# Side-chain changes in a nanobody against a DUF6980 protein

The surface covered by this nanobody lay on a DUF6980 domain-containing protein from Actinomycetes. One part consisted of helices bearing aromatic and charged side chains, with an acidic loop beside them. The other included a loop rich in glycine and other small residues, leading into a strand.

Target sequence: MTDHCCEMMQSQVNWSCDEHSSAFACPDALVLFIPKYREYGLIVHDGGSAKVGIGFCPWCGNRLPASQRDNWFDELESRGIDPDEDEIPAEFQDDRWIGMARRA

Starting nanobody (VHH, 122 residues): EVQLVESGGGLVQPGGSLRLSCAASGFLFRYYPMSWVRQAPGKGLEWVADINDEGNYKYYVDSVKGRFTISRDNAKKSLYLQMNSLRAEDTAVYYCARPSGFYFLPREAAHRGQGTLVTVSS

Here is the predicted structure of the unmutated complex.
């Protein structure tokens, strides 16, 4: 389980809806977190999948980590892995790759 | 360079069907959510449907639910919109759209192609 900046953020990221299969479809869901990119967004409930990025936690005020999206693609490229053609290593399916990238 | 090319539009009678296609190139298509948006004559841009990168979550504006189906083929780098039970109010230029970066707003800033015209008329 990924530690987040405060208990309120933790509860929002881990909240699940029994009536919907997706956070975008659940009217009570507020925050989307993408583990492999450590990326936070506020869900825009317009019937689609739109979201707005945030730089600070709206509850505790702490700065959130910057999205690792670009680094995710850069690290795969540095290992010679083509994300279009090749199978993606298991540690890249969540944030495990981040610790491994710094040791390489 | 991001390139999106729509096709499959045409003239169809009410109640008819059309299948739109979008060929994508110049970006890692399988890692982006994709959208269809449309613009009726003299109107603003209207969001129609979204699909996530894996293709297993699909979202629709209420006016097309049950009639339209968005889908994608990541191996062919293609996005599709199956339009059934077409109505006159579906007449529009349809655009394939990719969000601009991480944020999806404003939708006018999304990358989109030149569009394909769908005309639903008796």
């Amino acid at each position: 389980m990924t530690d987040h900046c405060c208990e309120m953020m933790q509860s929002q990221v881990n909240w699940s809806c029994d009536e919907h299969s997706s956070a975008f479809a659940c009217p009570d869901a507020l925050v989307l977190f993408i583990p492999k990119y450590r990326e936070y967004g506020l869900i825009v409930h317009d019937g689609g999948s739109a979201k707005v990025g945030i730089g600070f936690c709206p509850w505790c005020g702490n700065r959130l980590p910057a999205s690792q999206r670009d680094n995710w693609f850069d690290e795969l490229e540095s290992r010679g892995i083509d994300p279009d053609e090749d199978e993606i290593p298991a540690e890249f399916q969540d944030d495990r790759w981040i610790g491994m990238a710094r040791r390489a | 360079e991001v390139q999106l090319v729509e096709s499959g539009g045409g003239l169809v009678q009410p109640g008819g069907s059309l299948r739109l296609s979008c060929a994508a190139s110049g970006f890692l298509f399988r890692y982006y959510p994709m959208s269809w948006v449309r613009q009726a004559p003299g109107k603003g841009l209207e969001w129609v449907a979204d699909i996530n990168d894996e293709g297993n979550y699909k979202y629709y504006v209420d006016s097309v639910k049950g009639r339209f189906t968005i889908s994608r083929d990541n191996a062919k780098k293609s996005l599709y919109l199956q339009m059934n039970s077409l109505r006159a109010e579906d007449t529009a230029v349809y655009y394939c759209a990719r969000p601009s970066g991480f944020y999806f707003l404003p939708r006018e800033a999304a990358h989109r192609g030149q569009g394909t015209l769908v005309t639903v008329s008796s």

Residues are numbered sequentially along each chain, not by an antibody scheme. At the start, the binder's first complementarity-determining region (CDR1) lay against target Trp72, Phe73, Pro83 and Asp84. CDR2 met the target around Ser22, Phe24 and Ser49, while CDR3 reached Asp46 and the strand containing Val52 and Gly53.

All structures and outcomes described here were computed, not measured. Each design was made from the best one so far, called the baseline, and compared with it.

## Arg30Asn + Phe102Trp

The first design changed two binder residues. Arg30, in CDR1, had hydrogen-bonded to the backbone of target Asp84, and Phe102, in CDR3, had rested against target Glu39 and Gly53. Judged against the baseline, the pair diminished predicted binding. The nanobody could not be placed reliably on the target, and the effects of the two changes could not be separated. Neither was kept.

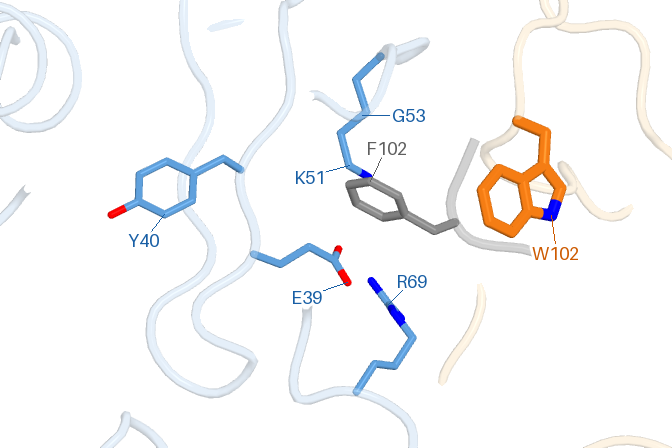
Phe102Trp is laid onto the earlier pose near target Glu39, Tyr40, Lys51 and Gly53, with the old side chain gray, the new one orange and target residues blue. Here and below, any dashes link polar atoms that lie close in one sampled model; only those that persist from model to model count as bonds in the text.

## Arg30His

Histidine next replaced binder Arg30, the partner of the target's Asp84 backbone. Under this change, predicted binding was worse, and the baseline stood. No dependable model of the complex emerged, but histidine may have been too short to reach the backbone as arginine had.

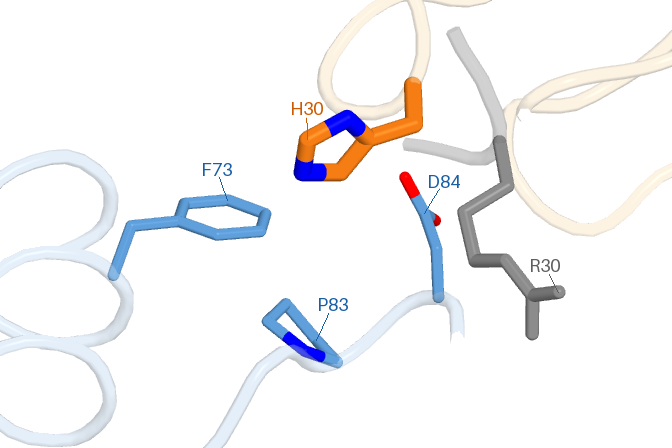
Arg30His is shown beside target Phe73, Pro83 and Asp84.

## Arg30Leu

Leucine put a nonpolar side chain in place of the same hydrogen-bonding arginine. The prediction for Arg30Leu was that binding went down, so arginine stayed. The binding geometry was again uncertain. Like asparagine and histidine, leucine lacks arginine's length and steady positive charge, either of which could matter beside an acidic target loop.

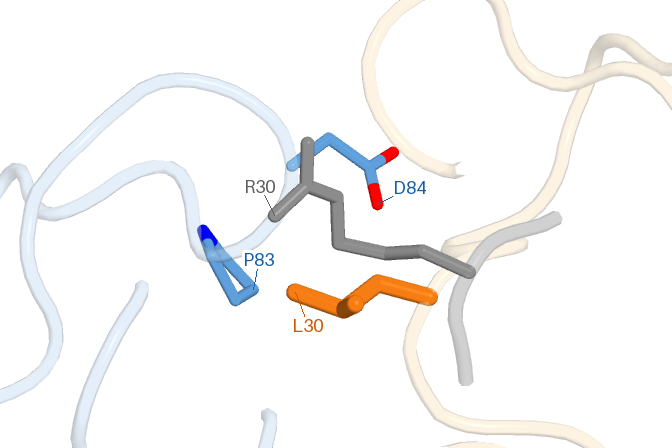
Arg30Leu is shown with target Pro83 and Asp84.

## Leu28Tyr

Binder Leu28, in CDR1, had lain against target Phe73 and Asp84. For its change to tyrosine, the predicted outcome was a gain of affinity, and this design became the baseline.

Tyr28 kept both contacts, extended to target Pro83 and Glu77, and hydrogen-bonded to Glu77. Nearby, target Arg69 gained a hydrogen bond with the backbone of binder Tyr31 and a contact with binder Tyr32. Tyrosine probably suited the site because its ring could cover phenylalanine and proline while its hydroxyl reached a carboxylate.

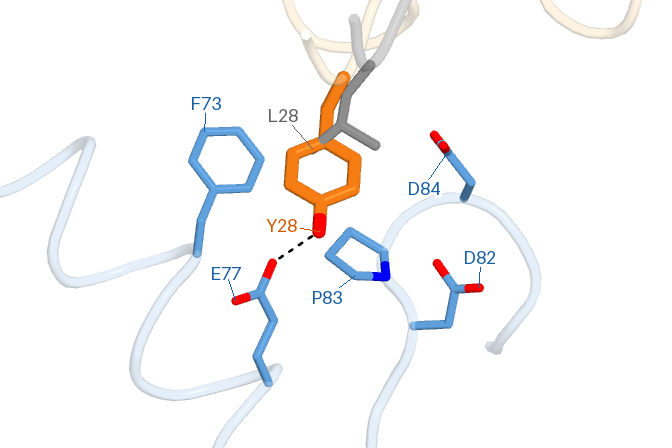
Leu28Tyr is shown among target Phe73, Glu77, Pro83 and Asp84.

## Asp50Tyr

Binder Asp50, in CDR2, had sat against target Ser49, hydrogen-bonding to both its backbone and its side chain. Relative to the baseline, tyrosine here greatly diminished predicted binding and was rejected. The complex could not be modelled with confidence. A bulky phenol presumably could not reproduce the bonds made by a compact carboxylate.

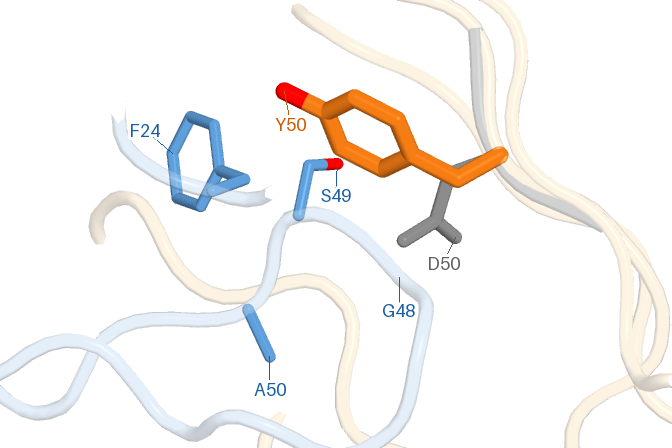
Asp50Tyr is laid onto the earlier pose beside target Phe24, Gly48, Ser49 and Ala50.

## Tyr57Glu

In the current baseline, binder Tyr57 of CDR2 only grazed target Ser21. With glutamate in its place, predicted binding was better, and the change was carried forward alongside Leu28Tyr. Glu57 made only a marginal contact with target Ser22, so the contacts did not explain the gain.

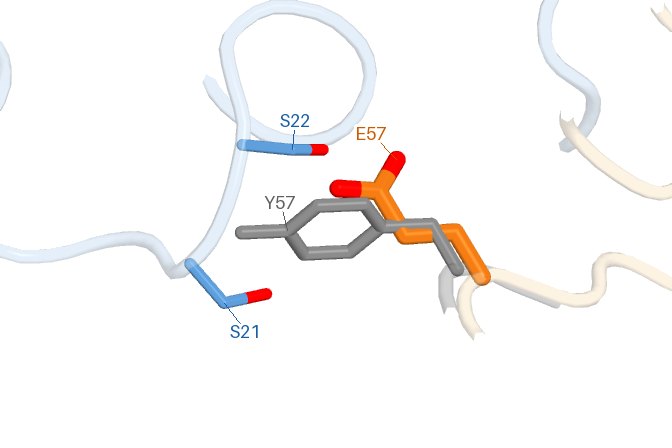
Tyr57Glu is shown near target Ser21 and Ser22.

## Tyr28Arg

Arginine replaced binder Tyr28, which had touched target Phe73, Glu77, Pro83 and Asp84 and hydrogen-bonded to Glu77. Computed binding fell sharply, and tyrosine was retained.

Arg28 still touched Phe73 and formed salt bridges with target Asp74 and Glu77, but the nanobody shifted. Binder Arg30 gained contacts with target Phe73, Pro83 and Asp84, while binder Tyr31 lost its hold on Trp72 and Pro83. The new charge pairs apparently did not repay the loss of aromatic packing.

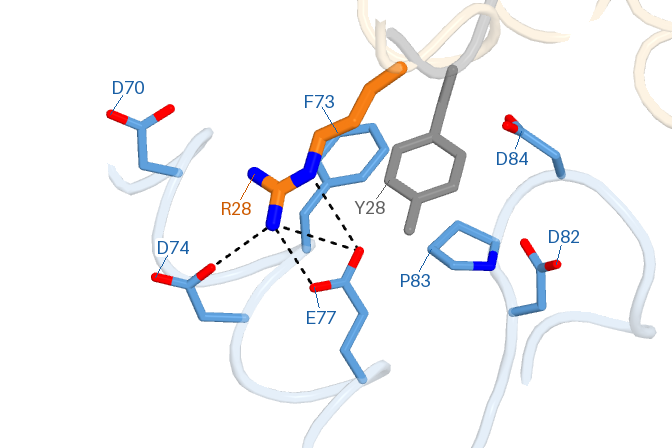
Tyr28Arg is shown among target Phe73, Asp74, Glu77 and Pro83.

## Tyr31Val + Tyr59Asn

Binder Tyr31 had packed against target Trp72, Phe73 and Pro83, with hydrogen bonds to Arg69 and the Pro83 backbone. Binder Tyr59, in CDR2, had covered target Phe24, Gly48 and Ser49 and hydrogen-bonded to Ser22. The predicted outcome of shrinking both was a loss of affinity, and the baseline was unchanged.

In a shifted complex, Val31 touched target Tyr37, Arg69, Trp72 and Phe73 and kept its backbone bond to Arg69, but missed Pro83. Asn59 retained only Gly48. Binder Tyr28 moved from target Glu77 and Pro83 toward Asp70 and Asp74. Losing either ring could have caused the decline.

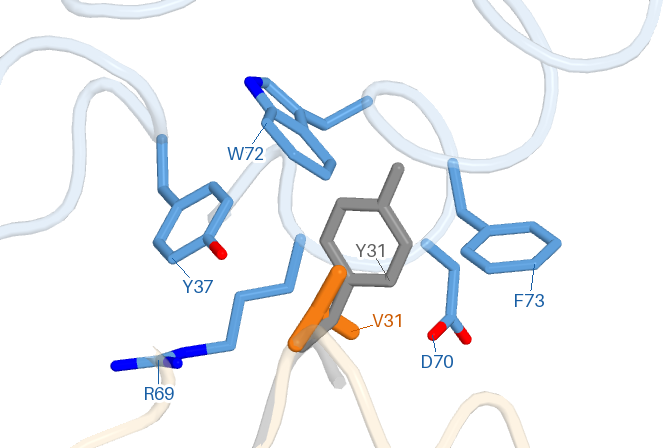
Tyr31Val is shown near target Tyr37, Arg69, Trp72 and Phe73, with the old binder laid onto the new pose.

## Arg107Asn

Binder Arg107, in CDR3, had formed a salt bridge with target Asp46 and touched Ala50. Compared with the baseline, asparagine conferred weaker predicted binding and was not kept. Asn107 had no lasting contact with the target. Binder Phe102 gained packing against target Tyr40, Gly41 and Lys51, but this seemingly could not offset the missing charge pair.

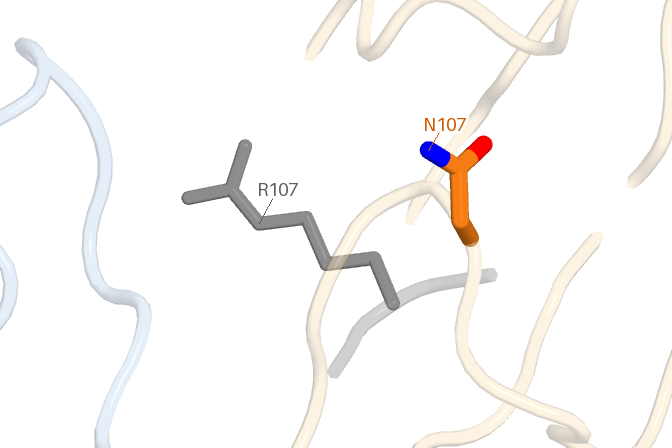
Arg107Asn is shown with the old binder laid onto the new pose and no target residue close enough to draw.

## Asp50Asn

This design replaced the carboxylate of binder Asp50, the hydrogen-bond partner of target Ser49, with an amide of similar size. Under Asp50Asn, predicted binding was far worse, and aspartate remained. No trustworthy placement of the nanobody was obtained. Because asparagine and tyrosine both fared badly, bulk alone was an unlikely explanation. The site probably needed the charge or the paired acceptor oxygens of aspartate.

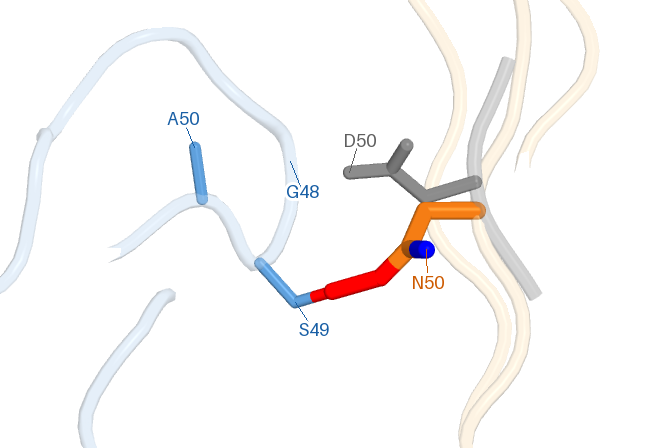
Asp50Asn is shown beside target Gly48, Ser49 and Ala50.

## Tyr28Val + Tyr59Thr

Small, branched residues replaced binder Tyr28, which had spanned target Phe73, Glu77, Pro83 and Asp84, and binder Tyr59, which had met Ser22, Phe24, Gly48 and Ser49. The prediction put binding far down, and the pair was discarded. The modelled complex was too uncertain to assign contacts. Removing a ring from each part of the interface may have left too little packing.

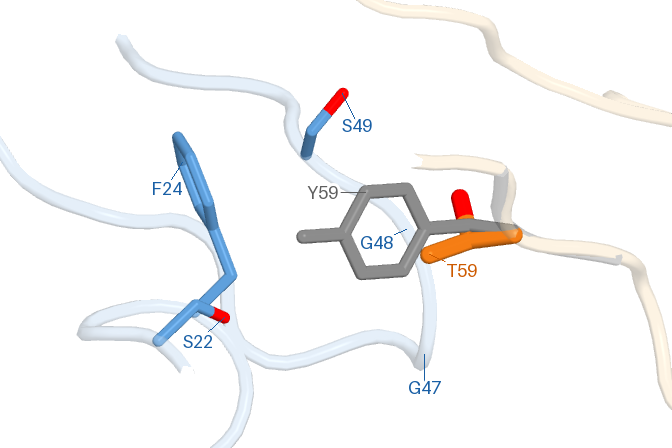
Tyr59Thr is laid onto the earlier pose near target Ser22, Phe24, Gly48 and Ser49.

## Tyr31Asn

Binder Tyr31 was now changed alone. Its ring had lain against target Trp72, Phe73 and Pro83, and its hydroxyl had bonded to the Pro83 backbone. For Tyr31Asn, the predicted outcome was a large loss of affinity, so the baseline held. Although no reliable bound structure resulted, a short polar amide was probably a poor match for this cluster of rings.

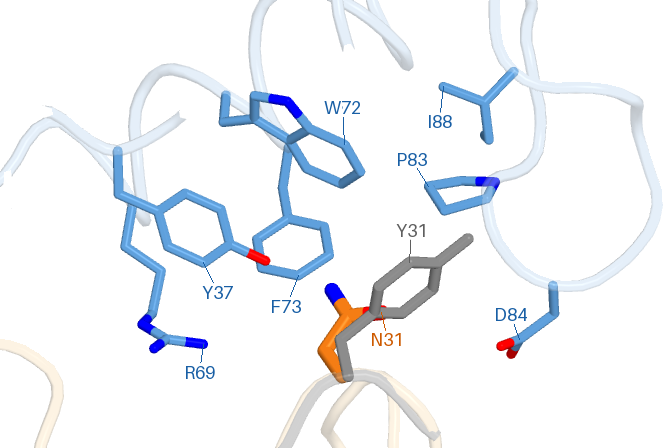
Tyr31Asn is laid onto the earlier pose among target Arg69, Trp72, Phe73 and Pro83.

## Tyr28Ile + Tyr59Phe

Besides packing against the target, binder Tyr28 and Tyr59 had hydrogen-bonded to its Glu77 and Ser22, respectively. Judged against the baseline, isoleucine and phenylalanine at these positions greatly diminished predicted binding, and neither was adopted.

Ile28 touched only target Phe73, while Phe59 preserved the old packing without the bond to Ser22. Binder Tyr31 lost target Trp72 and Pro83 but leaned on Arg69, and binder Arg30 gained hydrogen bonds to Pro83 and Asp84. The cost could have come from the rearranged CDR1 contacts, the missing hydroxyl at position 59, or both.

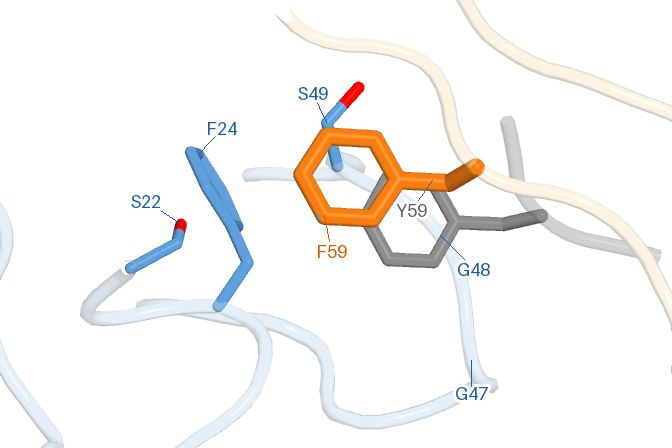
Tyr59Phe is shown with target Ser22, Phe24, Gly48 and Ser49.

## Tyr28Asn

Asparagine alone replaced binder Tyr28, which had combined packing around target Phe73 and Pro83 with a hydrogen bond to Glu77. Under this change, modelled binding was much worse, and tyrosine stayed. The nanobody's position was left unresolved. Asparagine can donate a hydrogen bond, but it probably lacked the reach and broad surface needed here.

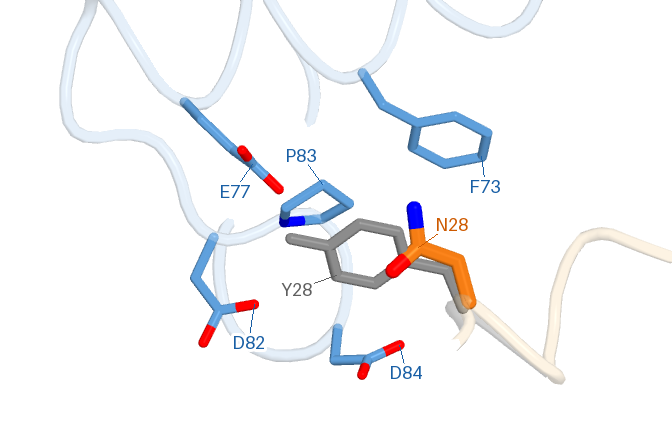
Tyr28Asn is laid onto the earlier pose beside target Phe73, Glu77, Pro83 and Asp84.

## Tyr28Thr + Phe102Gly

This design shortened binder Tyr28 at the same patch and removed the side chain of binder Phe102, which had rested on target Gly53. Predicted binding dropped steeply, and the baseline was retained.

Thr28 touched target Phe73 and Pro83 but no longer Glu77 or Asp84. The Gly102 backbone hydrogen-bonded to target Lys51, and binder Leu105 gained contacts with Val44 and Val52. The result resembled other replacements of Tyr28, although glycine's flexibility may also have contributed.

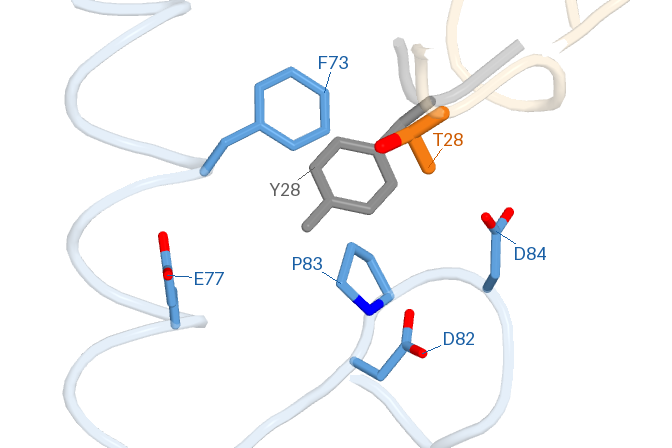
Tyr28Thr is shown among target Phe73, Glu77, Pro83 and Asp84.

## Asp53Glu + Phe102Tyr

Binder Asp53, in CDR2, had made no consistent contact with the target, whereas binder Phe102 had lain against target Gly53. For these two conservative changes, the predicted outcome was a gain of affinity, and both entered the baseline. Glu53 likewise had no steady partner, and Tyr102 only brushed target Val52 and Gly53. The contacts did not account for the gain, and neither change could be credited alone.

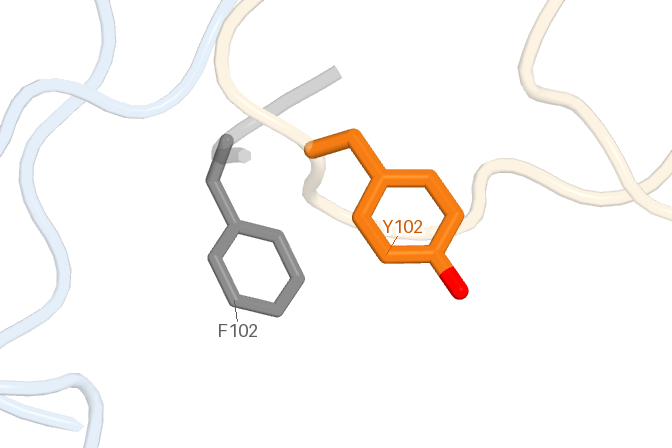
Phe102Tyr is shown with the old binder laid onto the new pose and no target residue near enough to draw.

## Leu28Tyr + Asp53Glu + Tyr57Glu + Phe102Tyr

The best design overall carried these four changes. Its predicted binding was far better than that of the starting nanobody, and its interface was modelled with moderate confidence.

Final sequence: EVQLVESGGGLVQPGGSLRLSCAASGFYFRYYPMSWVRQAPGKGLEWVADINEEGNEKYYVDSVKGRFTISRDNAKKSLYLQMNSLRAEDTAVYYCARPSGYYFLPREAAHRGQGTLVTVSS

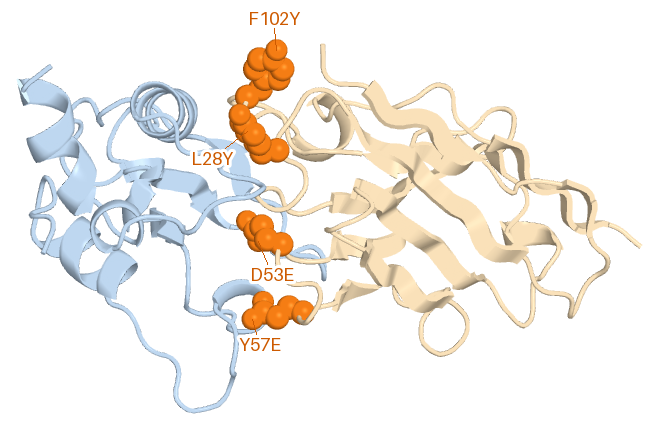
The whole final complex is shown with the target pale blue, the binder pale orange and the side chains that differ from the start as orange spheres.

On the target's helical patch, the predictions favored tyrosines at binder positions 28 and 31. Both rings lay against target Phe73 and Pro83, with Tyr28 bonding to Glu77 and Tyr31 to the Pro83 backbone. Arginine, which finally also bonded to that backbone, was preferred at binder position 30. Binder Tyr32 touched target Arg69 and Phe73, and binder Lys77 paired with target Asp84, though neither was varied.

Around the glycine-rich loop, the predictions favored binder Asp50 for hydrogen bonds to target Ser49, and binder Arg107 for a salt bridge to target Asp46. Binder Tyr59 supplied a ring against target Phe24 and a hydroxyl for Ser22, but was never changed alone. Binder Trp47 and Pro106, both untested, added packing. Glu53, Glu57 and Tyr102 belonged to the favored binder despite little direct contact.

The predictions argued against shrinking the interface tyrosines, trading Tyr28 for salt bridges, or neutralizing binder Arg30, Asp50 or Arg107. They favored aromatic side chains that both packed and hydrogen-bonded, supported by charged residues within reach of specific partners.